Minibinder variants against a STAS-like domain-containing protein

The target is a STAS-like domain-containing protein from Gammaproteobacteria.

Target sequence: MKIDVSELIGHTAVSRESGLKLKNILDDAIKNSVTVILDFGSVKIYASPFFNTSIAPYLGEMTIDELKIKMKFENLSTVGKSLLNQVIHNAIEFYAKEEKEQINLEDKVIKGVE

Starting binder sequence: MTFEEAKEVLRELYEELKKKVSPRRAELFLRSAIGILELMGEGSRFVLKIELEDDYVIVYINGNPRVGMELNDDDNN

The predicted pose of the binder on its target:
Amino acid sequence: MKIDVSELIGHTAVSRESGLKLKNILDDAIKNSVTVILDFGSVKIYASPFFNTSIAPYLGEMTIDELKIKMKFENLSTVGKSLLNQVIHNAIEFYAKEEKEQINLEDKVIKGVE
Amino acid sequence: MTFEEAKEVLRELYEELKKKVSPRRAELFLRSAIGILELMGEGSRFVLKIELEDDYVIVYINGNPRVGMELNDDDNN
């Protein structure tokens, strides 16, 4: 299955709202396909809020290796690659810290620390 | 730098970008960058780095690339 990103969200991949729109489509697409192809060929401007809402959340439920199997990014510009790579790295760190904080929160409740 | 100072840096960048892309594209880029500052918090402090090359621009905010675009596509003509 192939998604034309600009047809879905326009030529500017910058907003949280556009990212959520893409994520809603991806949620269904990855259930129904082994691999989903995302075509960025007509996207002109990129910003991190878009990738933070469209792609990053999947790193809370799958590994980067699984993500690479599920999704292929075609025609992503050098700028788009730079932003996506940074968002992915930040997401991996974020979910690792979230797991540690959940463990630490349980310890604080047991010890009576608010 | 403060939010107001960061906006002024971005407006100076906008004036440079208008020489390289359409005014509409430059305005969309400016609004996107300011929107990111707003999401991060207007009361915050910011460190901006601008990587402006012949064929792209990337704005880094607090060490991470946050918004960017290509400068050498058909819309520049």
């Amino acid at each position: 299955m192939k998604i034309d990103v600009s047809e879905l969200i326009g030529h500017t991949a910058v907003s949280r709202e556009s990212g959520l729109k893409l994520k809603n489509i991806l949620d269904d697409a990855i259930k129904n396909s082994v691999t989903v192809i995302l075509d960025f060929g007509s996207v002109k401007i990129y910003a991190s809020p878009f990738f933070n809402t469209s792609i990053a959340p999947y790193l809370g439920e799958m590994t980067i290796d699984e993500l690479k199997i599920k999704m292929k990014f075609e025609n992503l510009s050098t700028v788009g690659k730079s932003l996506l790579n940074q968002v992915i790295h930040n997401a991996i760190e974020f979910y690792a810290k979230e797991e540690k904080e959940q463990i630490n929160l349980e310890d604080k409740v047991i010890k009576g620390v608010e | 730098m403060t939010f107001e100072e960061a906006k002024e840096v971005l407006r100076e960048l906008y004036e440079e970008l208008k020489k390289k892309v359409s005014p509409r594209r430059a305005e969309l880029f400016l609004r996107s960058a300011i929107g990111i500052l707003e999401l991060m918090g207007e009361g915050s402090r910011f460190v901006l780095k601008i990587e402006l090359e012949d064929d792209y621009v990337i704005v880094y905010i607090n060490g991470n690339p946050r918004v960017g675009m290509e400068l050498n596509d058909d819309d520049n003509n």

None of these binders was made or assayed, and all structures and binding effects are predictions.

Round 1 applies L28Y/G68K to the starting design, and the predicted effect is strongly negative. Binder Leu28, on helix 2, only grazes target Thr12 and Ile45, while Gly68, on strand 3, forms a backbone hydrogen bond with target Tyr46. The variant has no reliable bound structure. A long, charged lysine may fit poorly where the two backbones meet, but neither mutation is tested alone.

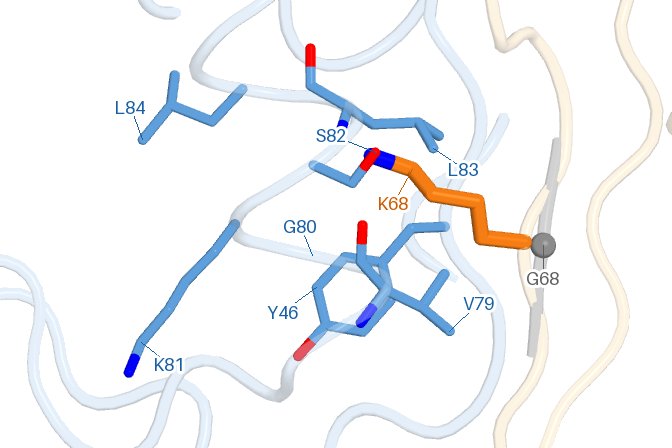
G68K, laid onto the earlier design's pose near target Tyr46, Val79 and Leu83, with the old side chain gray, the new one orange and target residues blue. Dashes in these pictures mark polar contacts in a single prediction; only those that persist from model to model count as bonds in the text.

Round 2, V57W/R66L, is predicted to destabilize the complex severely. Binder Val57, on strand 2, lies at the fringe of target Val79, and Arg66, on strand 3, pairs its backbone with that of target Ser48. The variant cannot be placed with confidence. Leucine could in principle keep the backbone bond, so tryptophan's bulk or the loss of the arginine side chain may be responsible.

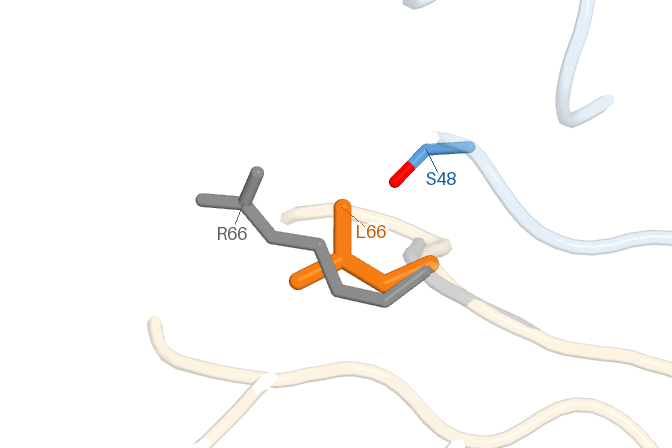
R66L beside target Ser48.

In round 3, R25A/N64T gives a poorer predicted binder. Binder Arg25, on helix 2, rests against target Lys44 and Ile45, whereas alanine hardly reaches Ile45. On strand 3, threonine meets target Gln86 as asparagine does. The lost packing at position 25 is therefore the more visible explanation.

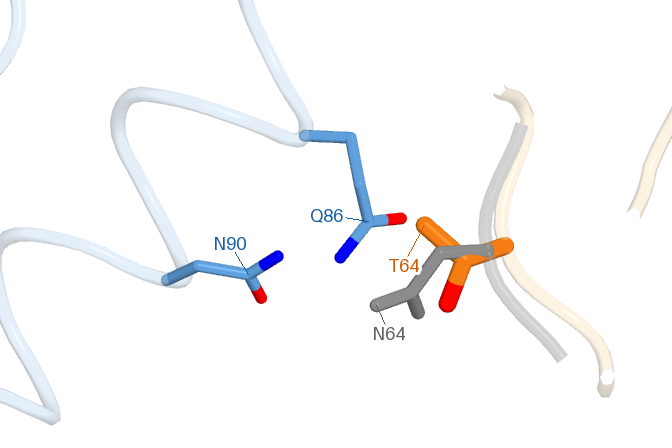
N64T near target Gln86 and Asn90.

Round 4 introduces S32W/Y56W, and the variant is predicted to bind more weakly. On binder helix 2, Trp32 keeps serine's contact with target Val14 and adds Ser15. On strand 2, Trp56 keeps tyrosine's contact with target Val79 and adds Thr78. These gains do not explain the decline, though the large rings may be awkward to accommodate.

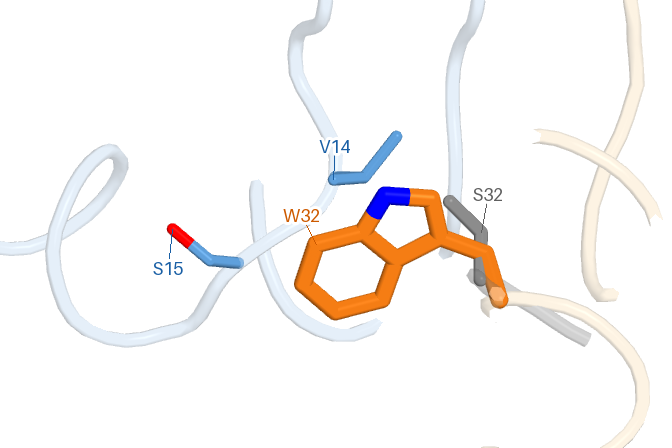
S32W with target Val14 and Ser15.

Round 5 tries S32Y/G68M, which is predicted to be highly deleterious. Large side chains replace the binder's serine at target Val14 and its glycine at target Tyr46, and no dependable binding arrangement emerges. Crowding at either site is plausible.

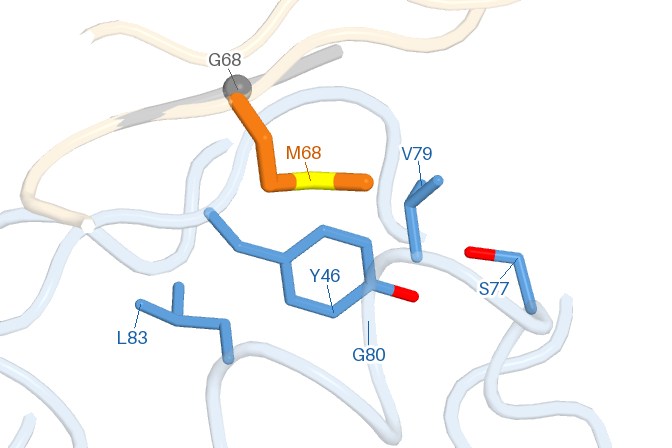
G68M among target Tyr46, Ser77, Val79 and Leu83.

For round 6, R25Y/G68M, the predicted effect is negative. Binder Tyr25 retains target Lys44 but loses Ile45. Met68 keeps the backbone bond to target Tyr46 and adds packing against Val79 and Leu83. Elsewhere the binder gains contacts with target Thr12 and Lys44, but its Ile58 leaves target Val79 and its Asn64 leaves target Gln86. This suggests that a side chain at position 68 shifts how the binder sits. The starting design remains the running best.

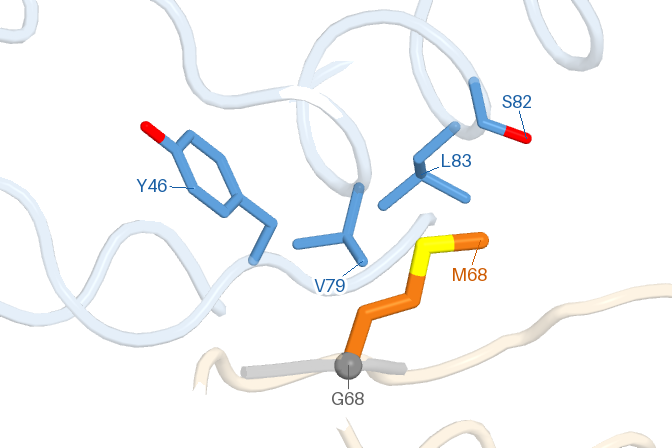
G68M with target Tyr46, Val79, Ser82 and Leu83.

Round 7, Y56M/N64Q, is predicted to be beneficial and becomes the running best. Binder Met56 takes over tyrosine's contact with target Val79, a natural partner for a flexible, nonpolar side chain. Gln64 still lies against target Gln86 and, being one methylene longer than asparagine, also hydrogen bonds to target Asn90. That bond is an attractive explanation, although either mutation could contribute.

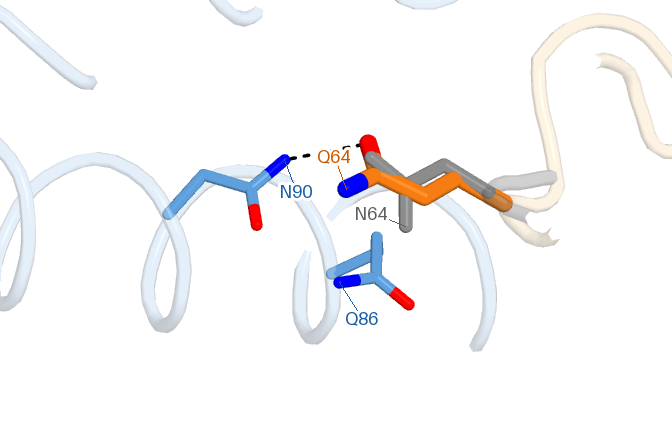
N64Q with target Gln86 and Asn90.

Round 8 adds F29L/R66K and is predicted to be neutral, so neither mutation is kept. Binder Lys66 preserves arginine's hydrogen bonds to target Ser48, which use the binder's main chain. On helix 2, Leu29 sits more closely against target Ile45 than phenylalanine does, and Leu28 joins it. Binder Ser32 and Leu39, however, lose target Val14 and Pro49, respectively, so gains and losses may cancel.

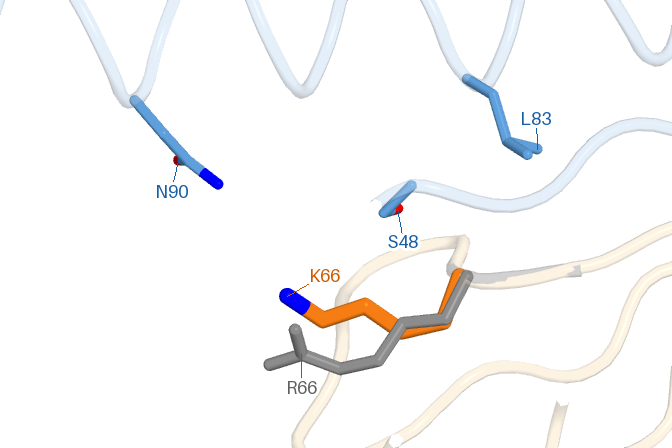
R66K near target Ser48, Leu83 and Asn90.

In round 9, R25M/M69F is predicted to destabilize the complex. Binder position 25 trades contact with target Lys44 for Ile45. On strand 3, Phe69 covers target Ile45 as methionine does, and Glu70 gains a hydrogen bond to the backbone of target Thr78. The contacts offer no clear cause, although replacing Arg25 again accompanies a decline.

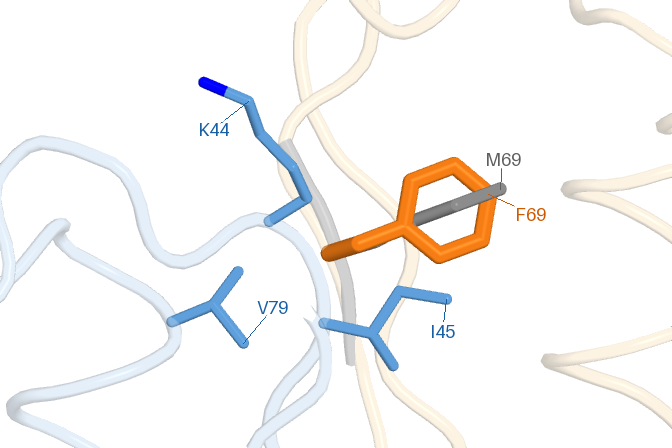
M69F with target Lys44, Ile45 and Val79.

Round 10, E12K/G43D, leaves predicted binding essentially unchanged, and the running best stands. Binder position 12, on helix 1, and position 43, in a loop, make no lasting contact with the target before or after mutation, which probably explains why the charge changes are tolerated.

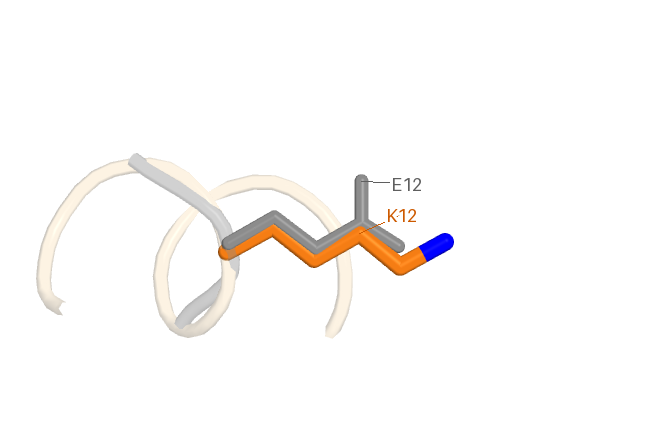
E12K, with no target residue close enough to be drawn.

With M56L/E70S in round 11, the predicted effect is neutral, and the pair is set aside. Binder Leu56 keeps target Val79 and adds Thr78. Glu70 packs against and hydrogen bonds to target Ser77, whereas the shorter serine only brushes Lys44, Ser77 and Val79. Better packing may offset the lost bond, or both changes may matter little.

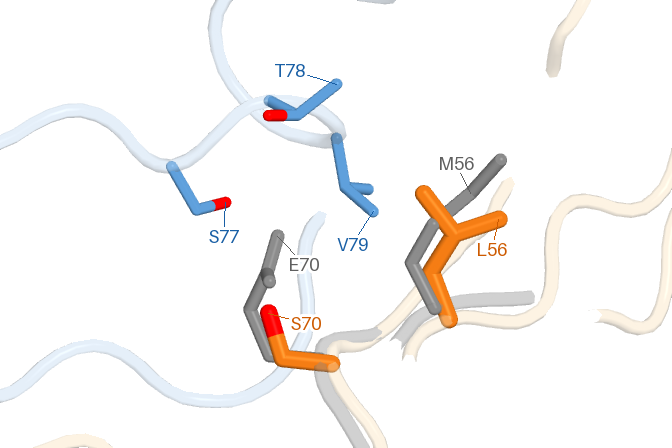
M56L/E70S beside target Ser77, Thr78 and Val79.

Round 12 makes Y14A/L39S, giving a better predicted binder that is carried forward as the running best. Binder position 14, on helix 1, has no persistent target contact as tyrosine or alanine. On helix 2, Ser39 gives up leucine's packing against target Pro49 and replaces it with nothing steady. The contacts do not account for the improvement.

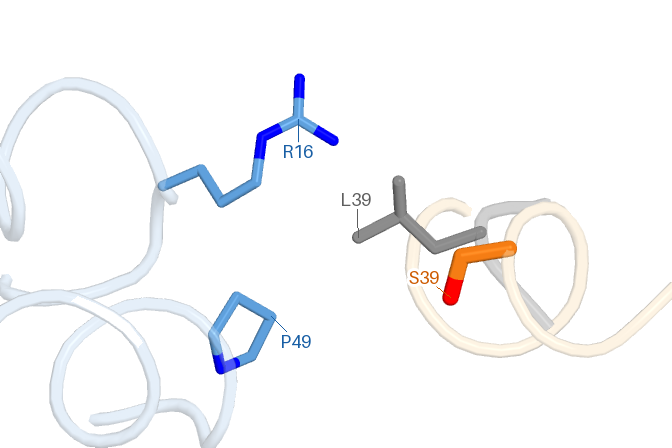
L39S near target Arg16 and Pro49.

Round 13, I36M/V57M, is predicted to be deleterious. Binder Ile36, on helix 2, sits against target Pro49, and methionine extends this contact to Ala47. Position 57 only skims target Val79 with either side chain. Compact, branched isoleucine may fit the proline ring better, though an effect of Met57 cannot be excluded.

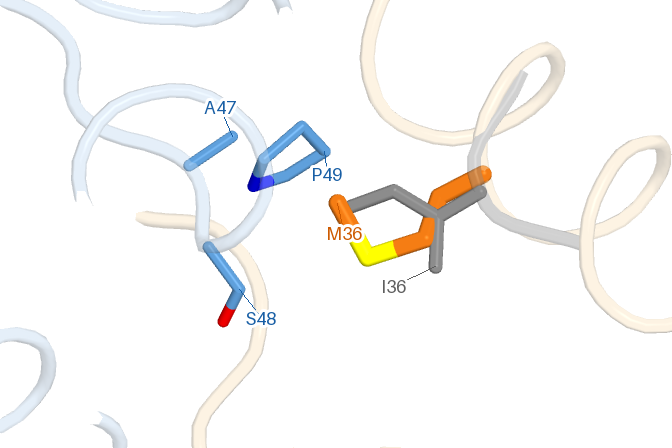
I36M with target Ala47, Ser48 and Pro49.

In round 14, S39L/E51Q is predicted to bind about as tightly as the running best and is not adopted. Binder Leu39 regains target Pro49, and Phe29 settles against target Ile45. Position 51, on strand 1, stays out of the interface. Since restoring leucine makes little difference, the gain in round 12 may owe more to Y14A, but no variant isolates it.

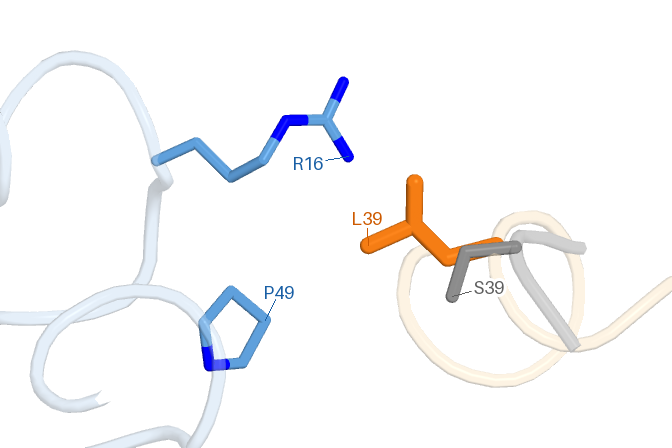
S39L near target Arg16 and Pro49.

Round 15 brings F29D/E70L, and the predicted effect is strongly negative. Binder Phe29 lightly touches target Ile45, while Glu70 hydrogen bonds to target Ser77 and pairs backbones with Lys44. The variant yields no trustworthy complex. A charge beside nonpolar Ile45 and the loss of a polar partner for Ser77 are both plausible costs.

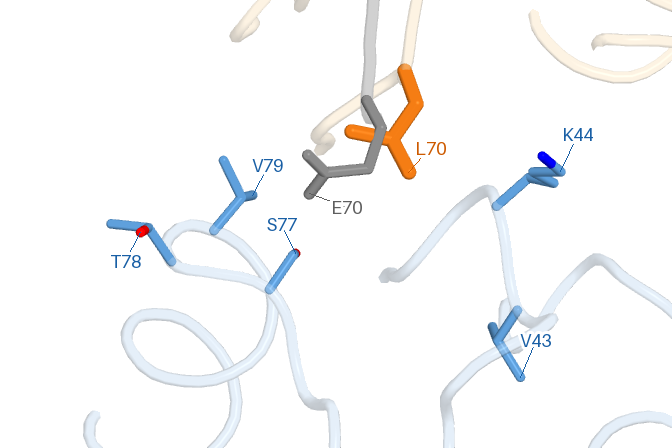
E70L among target Lys44, Ser77, Thr78 and Val79.

Round 16, L28Y/I36F, is predicted to bind more weakly. Unlike the marginal leucine, binder Tyr28 hydrogen bonds to target Thr12 and lies against Thr12, Val14 and Ile45. Phe36 keeps target Pro49 and adds Ser48. The added contacts leave the result unexplained, but, as in round 13, a poorer fit at position 36 is possible.

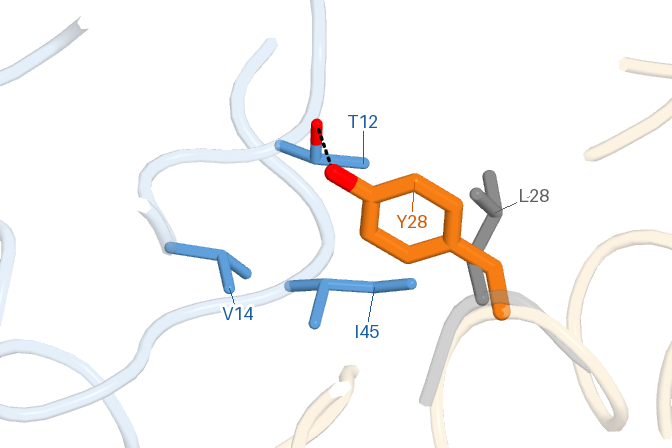
L28Y with target Thr12, Val14 and Ile45.

The overall best is the round 12 design, carrying Y14A/L39S/Y56M/N64Q. It is a far better predicted binder than the start, and its interface is modelled with confidence.

Final binder sequence: MTFEEAKEVLRELAEELKKKVSPRRAELFLRSAIGILESMGEGSRFVLKIELEDDMVIVYINGQPRVGMELNDDDNN

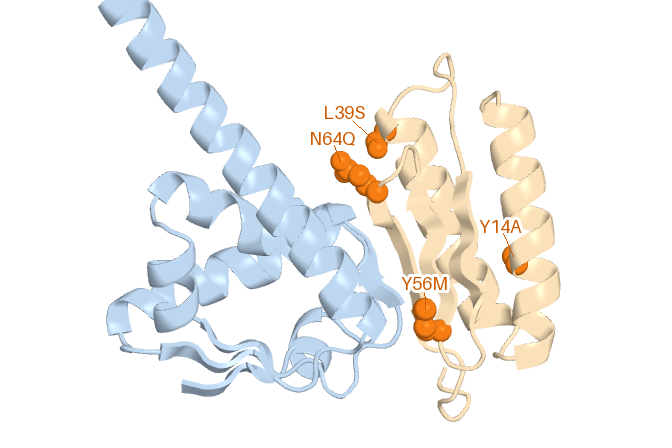
The whole final complex, with the target pale blue, the binder pale orange and side chains that differ from the start as orange spheres.

Against this target, the predictions favor a binder strand that pairs with the target's backbone, with binder positions 66, 68 and 70 bonding to target Ser48, Tyr46 and Lys44. They favor glycine at 68 and accept arginine or lysine at 66. Glutamate at 70 engages target Ser77, though serine appears tolerated. Glutamine at 64 reaches both target Gln86 and Asn90.

Around this strand, the favored packing comes mostly from medium-sized nonpolar side chains: binder Val67 on target Ala47, Met69 on Ile45, Ile36 on Pro49, and Ile58 with methionine or leucine at 56 on Val79. Binder Arg25 lies along target Lys44 and Ile45, Pro65 meets target Gln86, and the small Ser32 suits target Val14.

Because the mutations come in pairs, the cautions are tentative. The predictions disfavor long side chains at binder position 68, large aromatics at 28 and 32, extra bulk at 36 and 57, replacement of Arg25, and aspartate at 29 combined with leucine at 70. Added contact alone is a poor guide, since several variants touch more target residues yet are predicted to bind more weakly.